Tuning a minibinder against an LppP/LprE lipoprotein

The starting design is an 85-residue minibinder that rests two helices and a short strand, with its flanking loops, against the LppP/LprE lipoprotein of Corynebacterium humireducens. All structures and binding effects described here are computed, and none has been tested by experiment.

Target sequence: MRRLLPALALPLLLVACADAEHCGVDTEAAAIHDNIHRVPPPTLEGEGWEYYGHSDYDPCADLSYAVVFVTGSTHAQKQNQIMLFHRGEYLGVGLLAPQVYRHWEGDGQEVHVRLIDYEAMEADGAPNAAAANYEVDLTFRWNGERVEPVGRIPNLGHAE

Starting binder sequence: VELTDEEARRVLRALRRTMVALMRRLKELNDRLDEDRGDEAIKRAIKRVSRALRRAVFLYVRVKRKYPVDDGGDNIYFFFYDNIQ

Predicted starting complex, target first:
């Protein structure tokens, strides 16, 4: 008489073990490096994205981020982009258009960012040196099903 | 040129369909690139499609600001892969 109840449990156990063993922030995660090519390229011709270790990636977090910068740039005034992850799965980017993010901070559910509002600068006739006066806050939040933005989304009309 | 609200709604819906199609194309190109990371023709296609997508978003936002009609537009800003459903 063959009752194969142990065989039914084996696939579930393997899934649970994989999830449980890898919790915690890992700024060197393969998920970042394996997906950076999926980030739409910068608007500057011939350039790509580079990762310098700015992340709170955690395979157990509902939402975590990695920041990438235009190749060869660590300057805050250069284009950058936010990669978003749900429990180890790369979701895409926070805002489709690259931005100049100046601050990023996550808590495992939300990613809080601050970025330069160039549309407001243009409306005021402000010089680039005044950019620090045009920072706006935006939050990306995991709502149980998808990421949603909280706050006003700047720079939607910026295109090349 | 002035649009009626109905005309503006049709334009917005067409731009949304265009953005979804471009996002689907980007996913296809990225999946192919996973199989051959050095394929420069695929990389050039990704750049071209990405530029077209940014242009479509730009036009959508400009029309939406001038004609703030209800077309269900909040989902165009996010996630590459969620937007192709």
């Amino acid at each position: 008489m063959r009752r194969l109840l142990p065989a039914l449990a084996l696939p579930l156990l393997l899934v649970a073990c994989a999830d449980a063993e890898h919790c915690g922030v890992d700024t060197e995660a393969a998920a970042i490096h394996d997906n950076i090519h999926r980030v739409p390229p910068p608007t500057l011709e011939g350039e790509g994205w580079e990762y310098y270790g700015h992340s709170d990636y955690d395979p157990c977090a509902d939402l975590s981020y990695a920041v990438v910068f235009v190749t060869g740039s660590t300057h805050a005034q250069k284009q950058n982009q936010i990669m978003l992850f749900h429990r180890g799965e790369y979701l895409g980017v926070g805002l489709l258009a690259p931005q100049v993010y100046r601050h990023w901070e996550g808590d495992g559910q939300e990613v809080h960012v601050r970025l330069i509002d160039y549309e407001a600068m243009e409306a005021d006739g402000a010089p680039n040196a005044a950019a620090a006066n045009y920072e706006v806050d935006l939050t990306f939040r995991w709502n149980g099903e998808r990421v949603e933005p909280v706050g006003r989304i700047p720079n939607l009309g910026h295109a090349e | 040129v002035e649009l009626t609200d109905e005309e503006a709604r049709r334009v917005l819906r067409a731009l949304r369909r265009t953005m979804v199609a471009l996002m689907r194309r980007l996913k296809e190109l990225n999946d192919r690139l996973d199989e051959d990371r050095g394929d420069e023709a695929i990389k050039r296609a990704i750049k071209r499609v990405s530029r077209a997508l940014r242009r479509a978003v730009f036009l959508y936002v400009r029309v939406k600001r001038k004609y703030p009609v209800d077309d269900g537009g909040d989902n165009i800003y996010f996630f590459f892969y969620d937007n192709i459903q």

The binder's first helix lies against target H37 and R38. Its second helix runs past target P41, T43 and L96 toward L156, while the strand region meets target G92, P149 and I153. Each variant is made from, and compared with, the parent sequence, meaning the best design so far.

What does M23→L/D34→G do to the first helix's hold on the target? Binder M23 has no consistent target contact, whereas binder D34 hydrogen-bonds to target H37 and forms a salt bridge with R38. Predicted binding is much weaker, and the model cannot place the variant reliably. Glycine removes the carboxylate and tends to destabilize helices, which is a plausible cause, but the two substitutions are not tested separately.

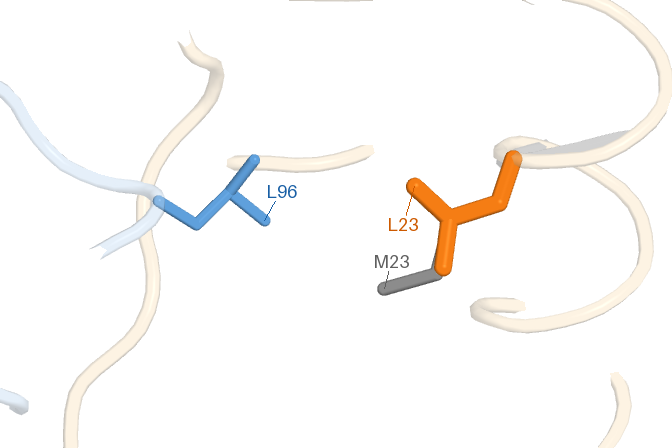
M23→L is drawn on the parent's pose near target L96, with the old side chain gray, the new one orange and target residues blue. The close-ups each come from a single predicted structure, whose polar contacts are dashed; only those that persist from model to model count as bonds in the text.

How does Y77→L fare, in the binder loop where tyrosine lies against target I153 and L156? By the model, this variant is far less likely to bind. No dependable pose emerges, so its contacts cannot be read. Leucine is hydrophobic too, but it may lack the reach and flat surface with which the ring covers these two side chains.

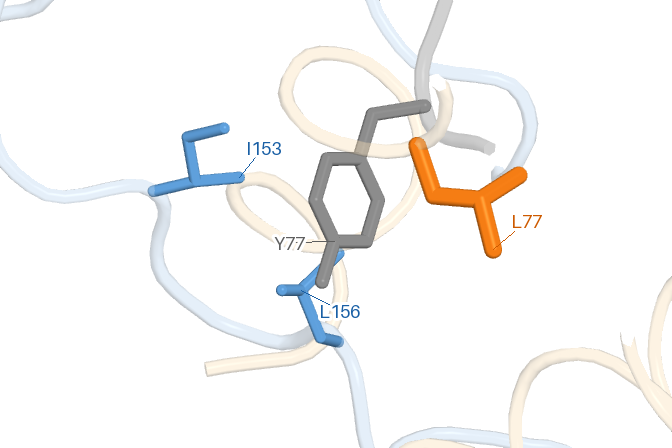
Y77→L is overlaid on the parent's pose beside target I153 and L156.

What happens with L33→V, which shortens a first-helix side chain that touches target H37? The substitution is computed to be strongly unfavorable, leaving the binder without a well-defined position. Valine reaches less far than leucine and its branched beta carbon suits helices less well, so either property could be responsible.

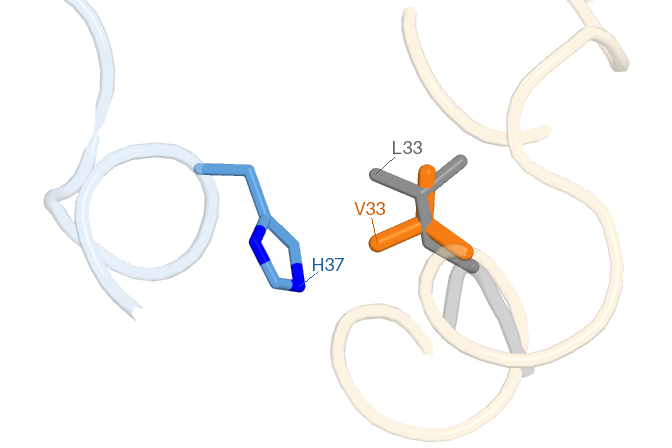
L33→V appears on the parent's pose next to target H37.

Does length matter in D34→E, given that the binder's aspartate engages both target H37 and R38? Predicted binding falls sharply, and the model finds no convincing arrangement of the two proteins. The charge is unchanged, so the extra methylene may put the carboxylate out of register. A need for aspartate's exact geometry would also fit the earlier glycine-containing variant.

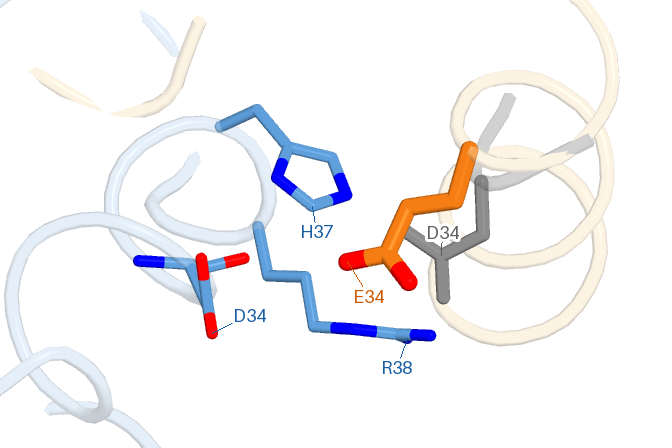
Binder D34→E is shown on the parent's pose with the target's own D34, H37 and R38.

What about N30→D, which puts a negative charge where the binder's asparagine rests against target R38? The model rates the variant much less likely to bind and gives it no trustworthy pose. An acid beside arginine looks attractive, and the contacts do not explain the result. One possibility is that it crowds too much negative charge next to binder D31 and D34. The starting design remains the parent sequence.

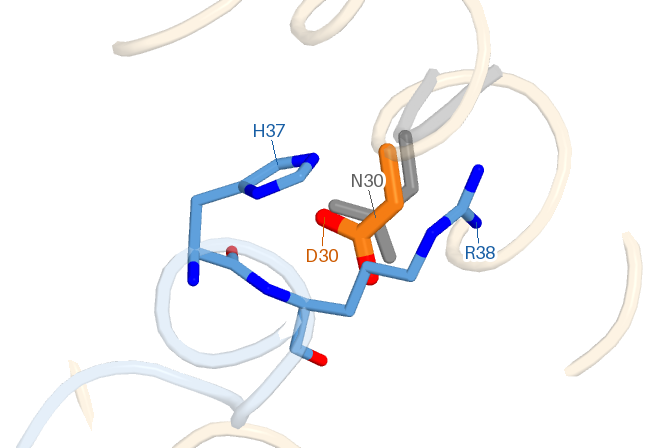
N30→D is placed on the parent's pose near target H37 and R38.

How does the design respond to L26→F/R54→Y, which adds a ring to each helix? Binder L26 makes no regular contact, and R54 leans on target T43. The pair is computed to be favorable, and both substitutions enter the parent sequence. F26 now lies against target R38 and P40, while Y54 touches T43 and P98 and hydrogen-bonds to the backbone of P41.

The binder also shifts, so that its L33, K47 and F58 lose contact with target H37, P41 and A159, respectively. Aromatic rings often stack well on prolines, which may explain why they suit this proline-rich surface, although neither substitution can be credited alone.

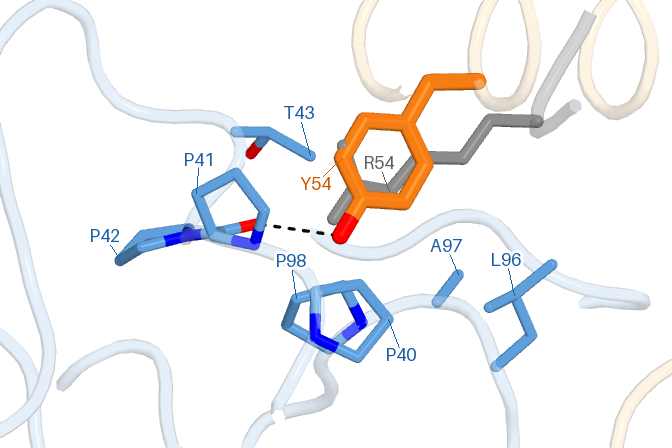
R54→Y is shown among target P40, P41, T43, P98 and their neighbors.

What comes of V61→Y, which enlarges a second-helix residue in contact with target L156? Predicted binding is about the same, so the parent keeps valine. The tyrosine still touches L156. Elsewhere, binder Y54 reaches target L96, F58 reaches A97, and R62 hydrogen-bonds to the backbone of target G157. Added contacts evidently need not bring a better prediction.

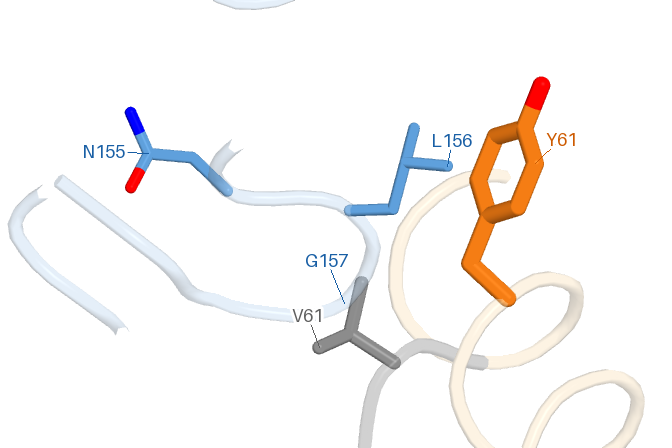
V61→Y is seen beside target N155, L156 and G157.

Does R51→T make a difference? Binder R51, on the second helix, pairs with target E45 in the starting design but has no stable partner in the present parent. The substitution is computed to be roughly neutral and is not kept. Threonine finds no partner either, suggesting that little depends on this side chain in this pose.

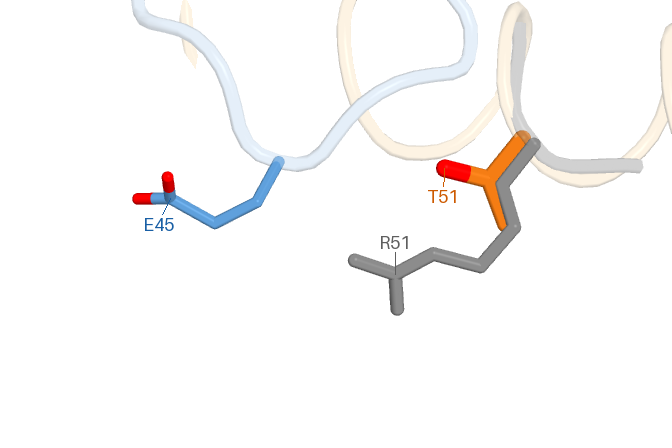
R51→T is pictured with target E45.

What if V61→G removes the binder side chain that meets target L156? Predicted binding is stronger, and G61 is carried forward. The glycine only grazes target L156 and G157, so direct contacts do not account for the gain. Simple relief of crowding is a doubtful explanation, since the much larger tyrosine is tolerated. A subtle adjustment of the helix is possible.

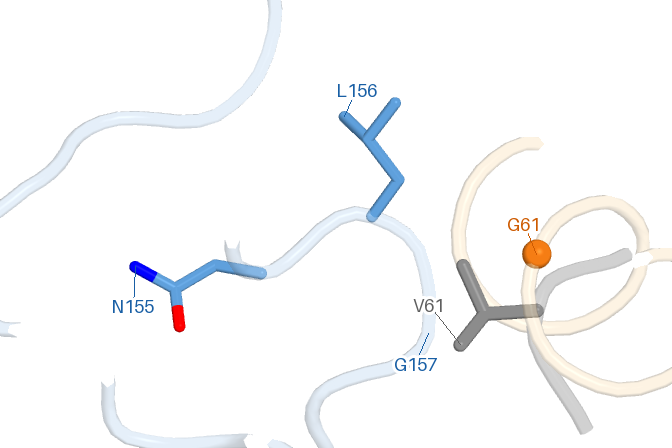
V61→G is shown facing target N155, L156 and G157.

Back on the first helix, what is the effect of D31→L, where the binder's aspartate forms a salt bridge with target R38? By the model, the variant is about as likely to bind as its parent, and D31 stays. Leucine makes no lasting target contact, while binder Y54 picks up target A97. This salt bridge appears dispensable, perhaps because other binder residues also engage R38.

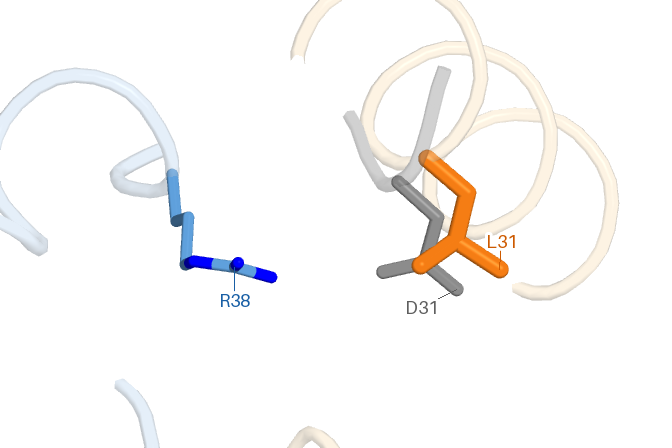
D31→L is drawn alongside target R38.

How does the binder's strand take F80→M, which swaps a ring nestled against target L84, L91 and V147 for a flexible chain? Predicted binding hardly changes, and the parent retains F80. Methionine touches target L91, G92 and V147 but not L84, and binder F58 loses its contact with target G157. This hydrophobic patch seems to accept either shape of nonpolar side chain.

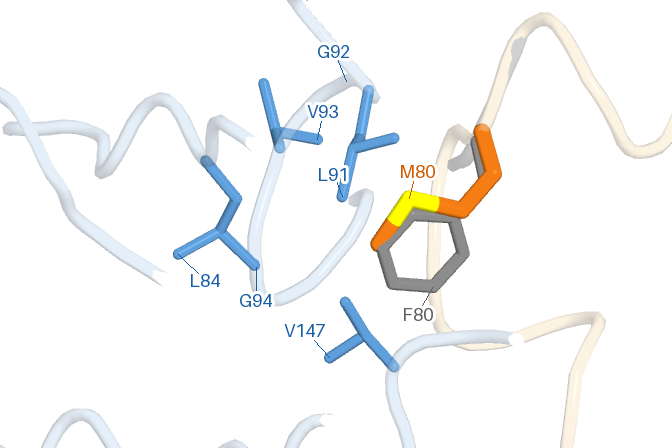
F80→M is shown with target L84, L91, G92, V147 and nearby residues.

What follows from Y81→E, just past the strand? The binder's tyrosine rests against target R38 and Y90, and its backbone hydrogen-bonds to that of target L91. The model finds this variant more likely to bind, and it becomes the parent sequence. E81 preserves the Y90 contact and the backbone bond while forming a salt bridge with R38. Binder F26 also gains target V39 and P41, though F80 loses L91. Matching the charge of R38 is the likely benefit.

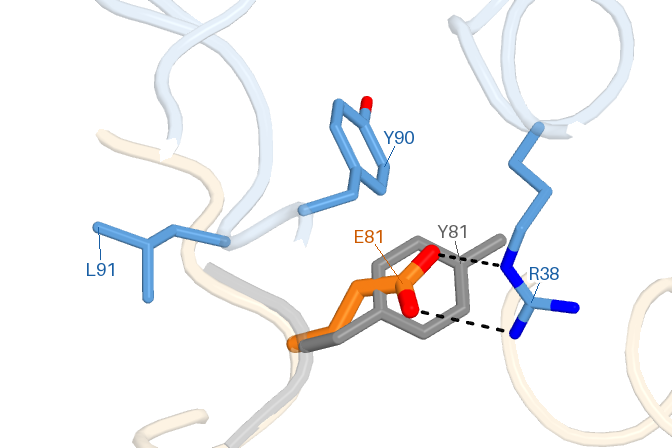
Y81→E appears with target R38, Y90 and L91.

And F78→L, at a binder strand position whose ring contacts target L95, P149 and I153? This substitution is computed to be favorable and is kept. Leucine touches only P149, and binder D74 loses its contact with target I153. However, binder F79 gains a backbone hydrogen bond to target G94, and F80 now meets target L91 and G94. The smaller side chain may let the binder's strand settle more closely along the target's strand.

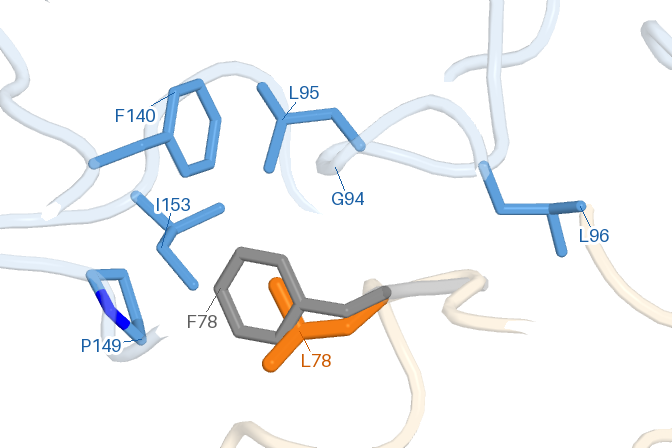
F78→L is shown amid target G94, L95, F140, P149 and I153.

What does Y77→R/F79→H do by making two aromatic positions more polar? Binder Y77 touches target I153 and L156 and shares a backbone hydrogen bond with L96. Binder F79 sits against target P40, V93 and L96, with backbone bonds to V93 and G94. Predicted binding is far weaker, and neither substitution is adopted.

R77 keeps the backbone bond and the L156 contact but loses I153. H79 gives up all of the phenylalanine's partners, instead touching target V147 and bonding to its backbone. Binder N30 also loses a hydrogen bond to target R38, and R37 leaves target H37, although the second helix gains contacts with target P40 and L96. Disrupted strand pairing and lost hydrophobic contact are likely causes, but each substitution's share is unknown.

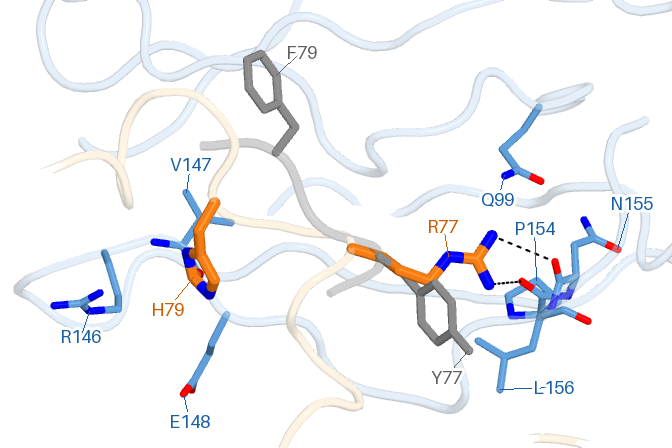
Y77→R/F79→H is shown with target residues including R146, V147, E148 and L156.

How does the charge reversal E81→R play out, where the binder's glutamate pairs with target R38, touches Y90 and bonds through its backbone to L91? The variant is much less likely to bind, by the model, so E81 remains. Arginine loses those interactions and merely brushes target L91 and V147. Among other rearrangements, binder F26 parts from target P41 and N30 loses its hydrogen bond to R38. Repulsion from R38 would fit the order seen at this position, with glutamate ahead of tyrosine and arginine faring poorly.

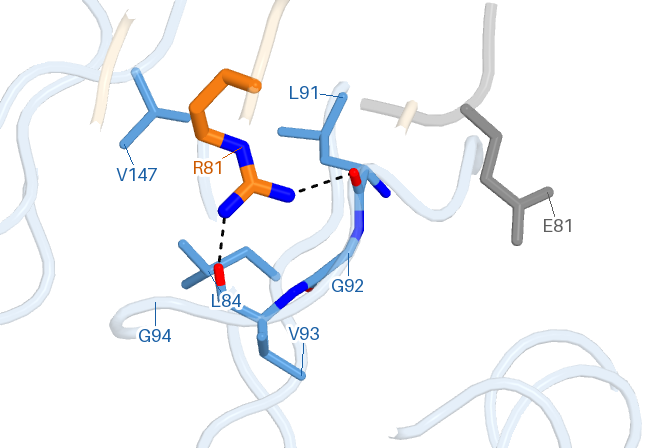
E81→R is shown near target L84, L91 and V147, with the parent laid onto the variant's pose.

What results from L53→V, which trims a second-helix residue lying against target L96? The substitution is computed to be unfavorable, and the parent keeps leucine. Valine still touches L96, so no lost partner explains the decline. It may fit less snugly or support the helix less well.

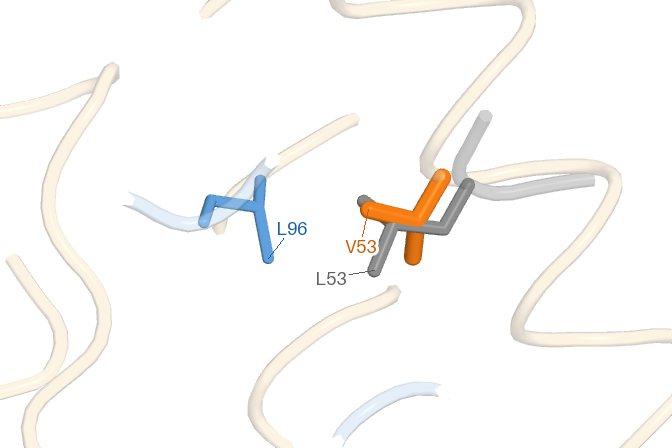
L53→V is drawn next to target L96.

The best design overall carries L26→F/R54→Y/V61→G/F78→L/Y81→E. Its predicted binding is much stronger than that of the starting design, and its interface is modeled with confidence.

Final binder sequence: VELTDEEARRVLRALRRTMVALMRRFKELNDRLDEDRGDEAIKRAIKRVSRALYRAVFLYGRVKRKYPVDDGGDNIYLFFEDNIQ

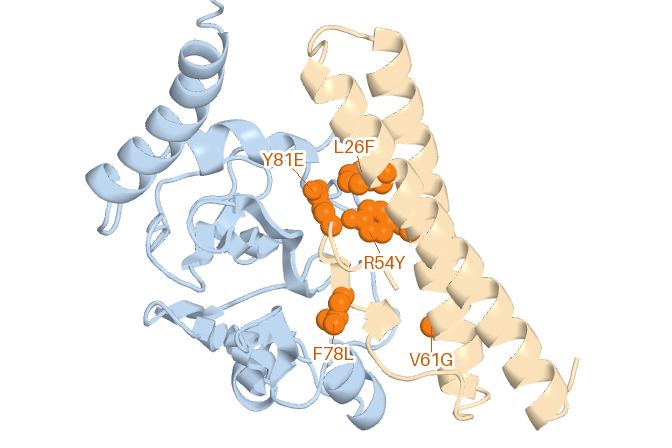
The whole final complex is shown with the target pale blue, the binder pale orange and the side chains that differ from the start as orange spheres.

The predictions favor a binder whose residues 77 to 81 pair backbone to backbone with the target stretch from L91 to L96. Along this binder segment they favor aromatic Y77 and F79, leucine over phenylalanine at 78, a sizable hydrophobic residue such as phenylalanine or methionine at 80, and glutamate at 81 facing target R38. On the binder's helices, they favor N30 and D34 at target H37 and R38, the F26 and Y54 rings together against the target's prolines, leucine at 53 against target L96, and glycine at 61. Binder positions 31 and 51 appear more forgiving, even though both form salt bridges in the final model.

The changes to avoid, by the model, are a positive charge at binder position 81, leucine at 77, polar replacements at 77 and 79 together, and valine at 53. In the starting pose, valine at 33, aspartate at 30 and glutamate at 34 are also strongly disfavored, so even conservative substitutions near target H37 and R38 call for care.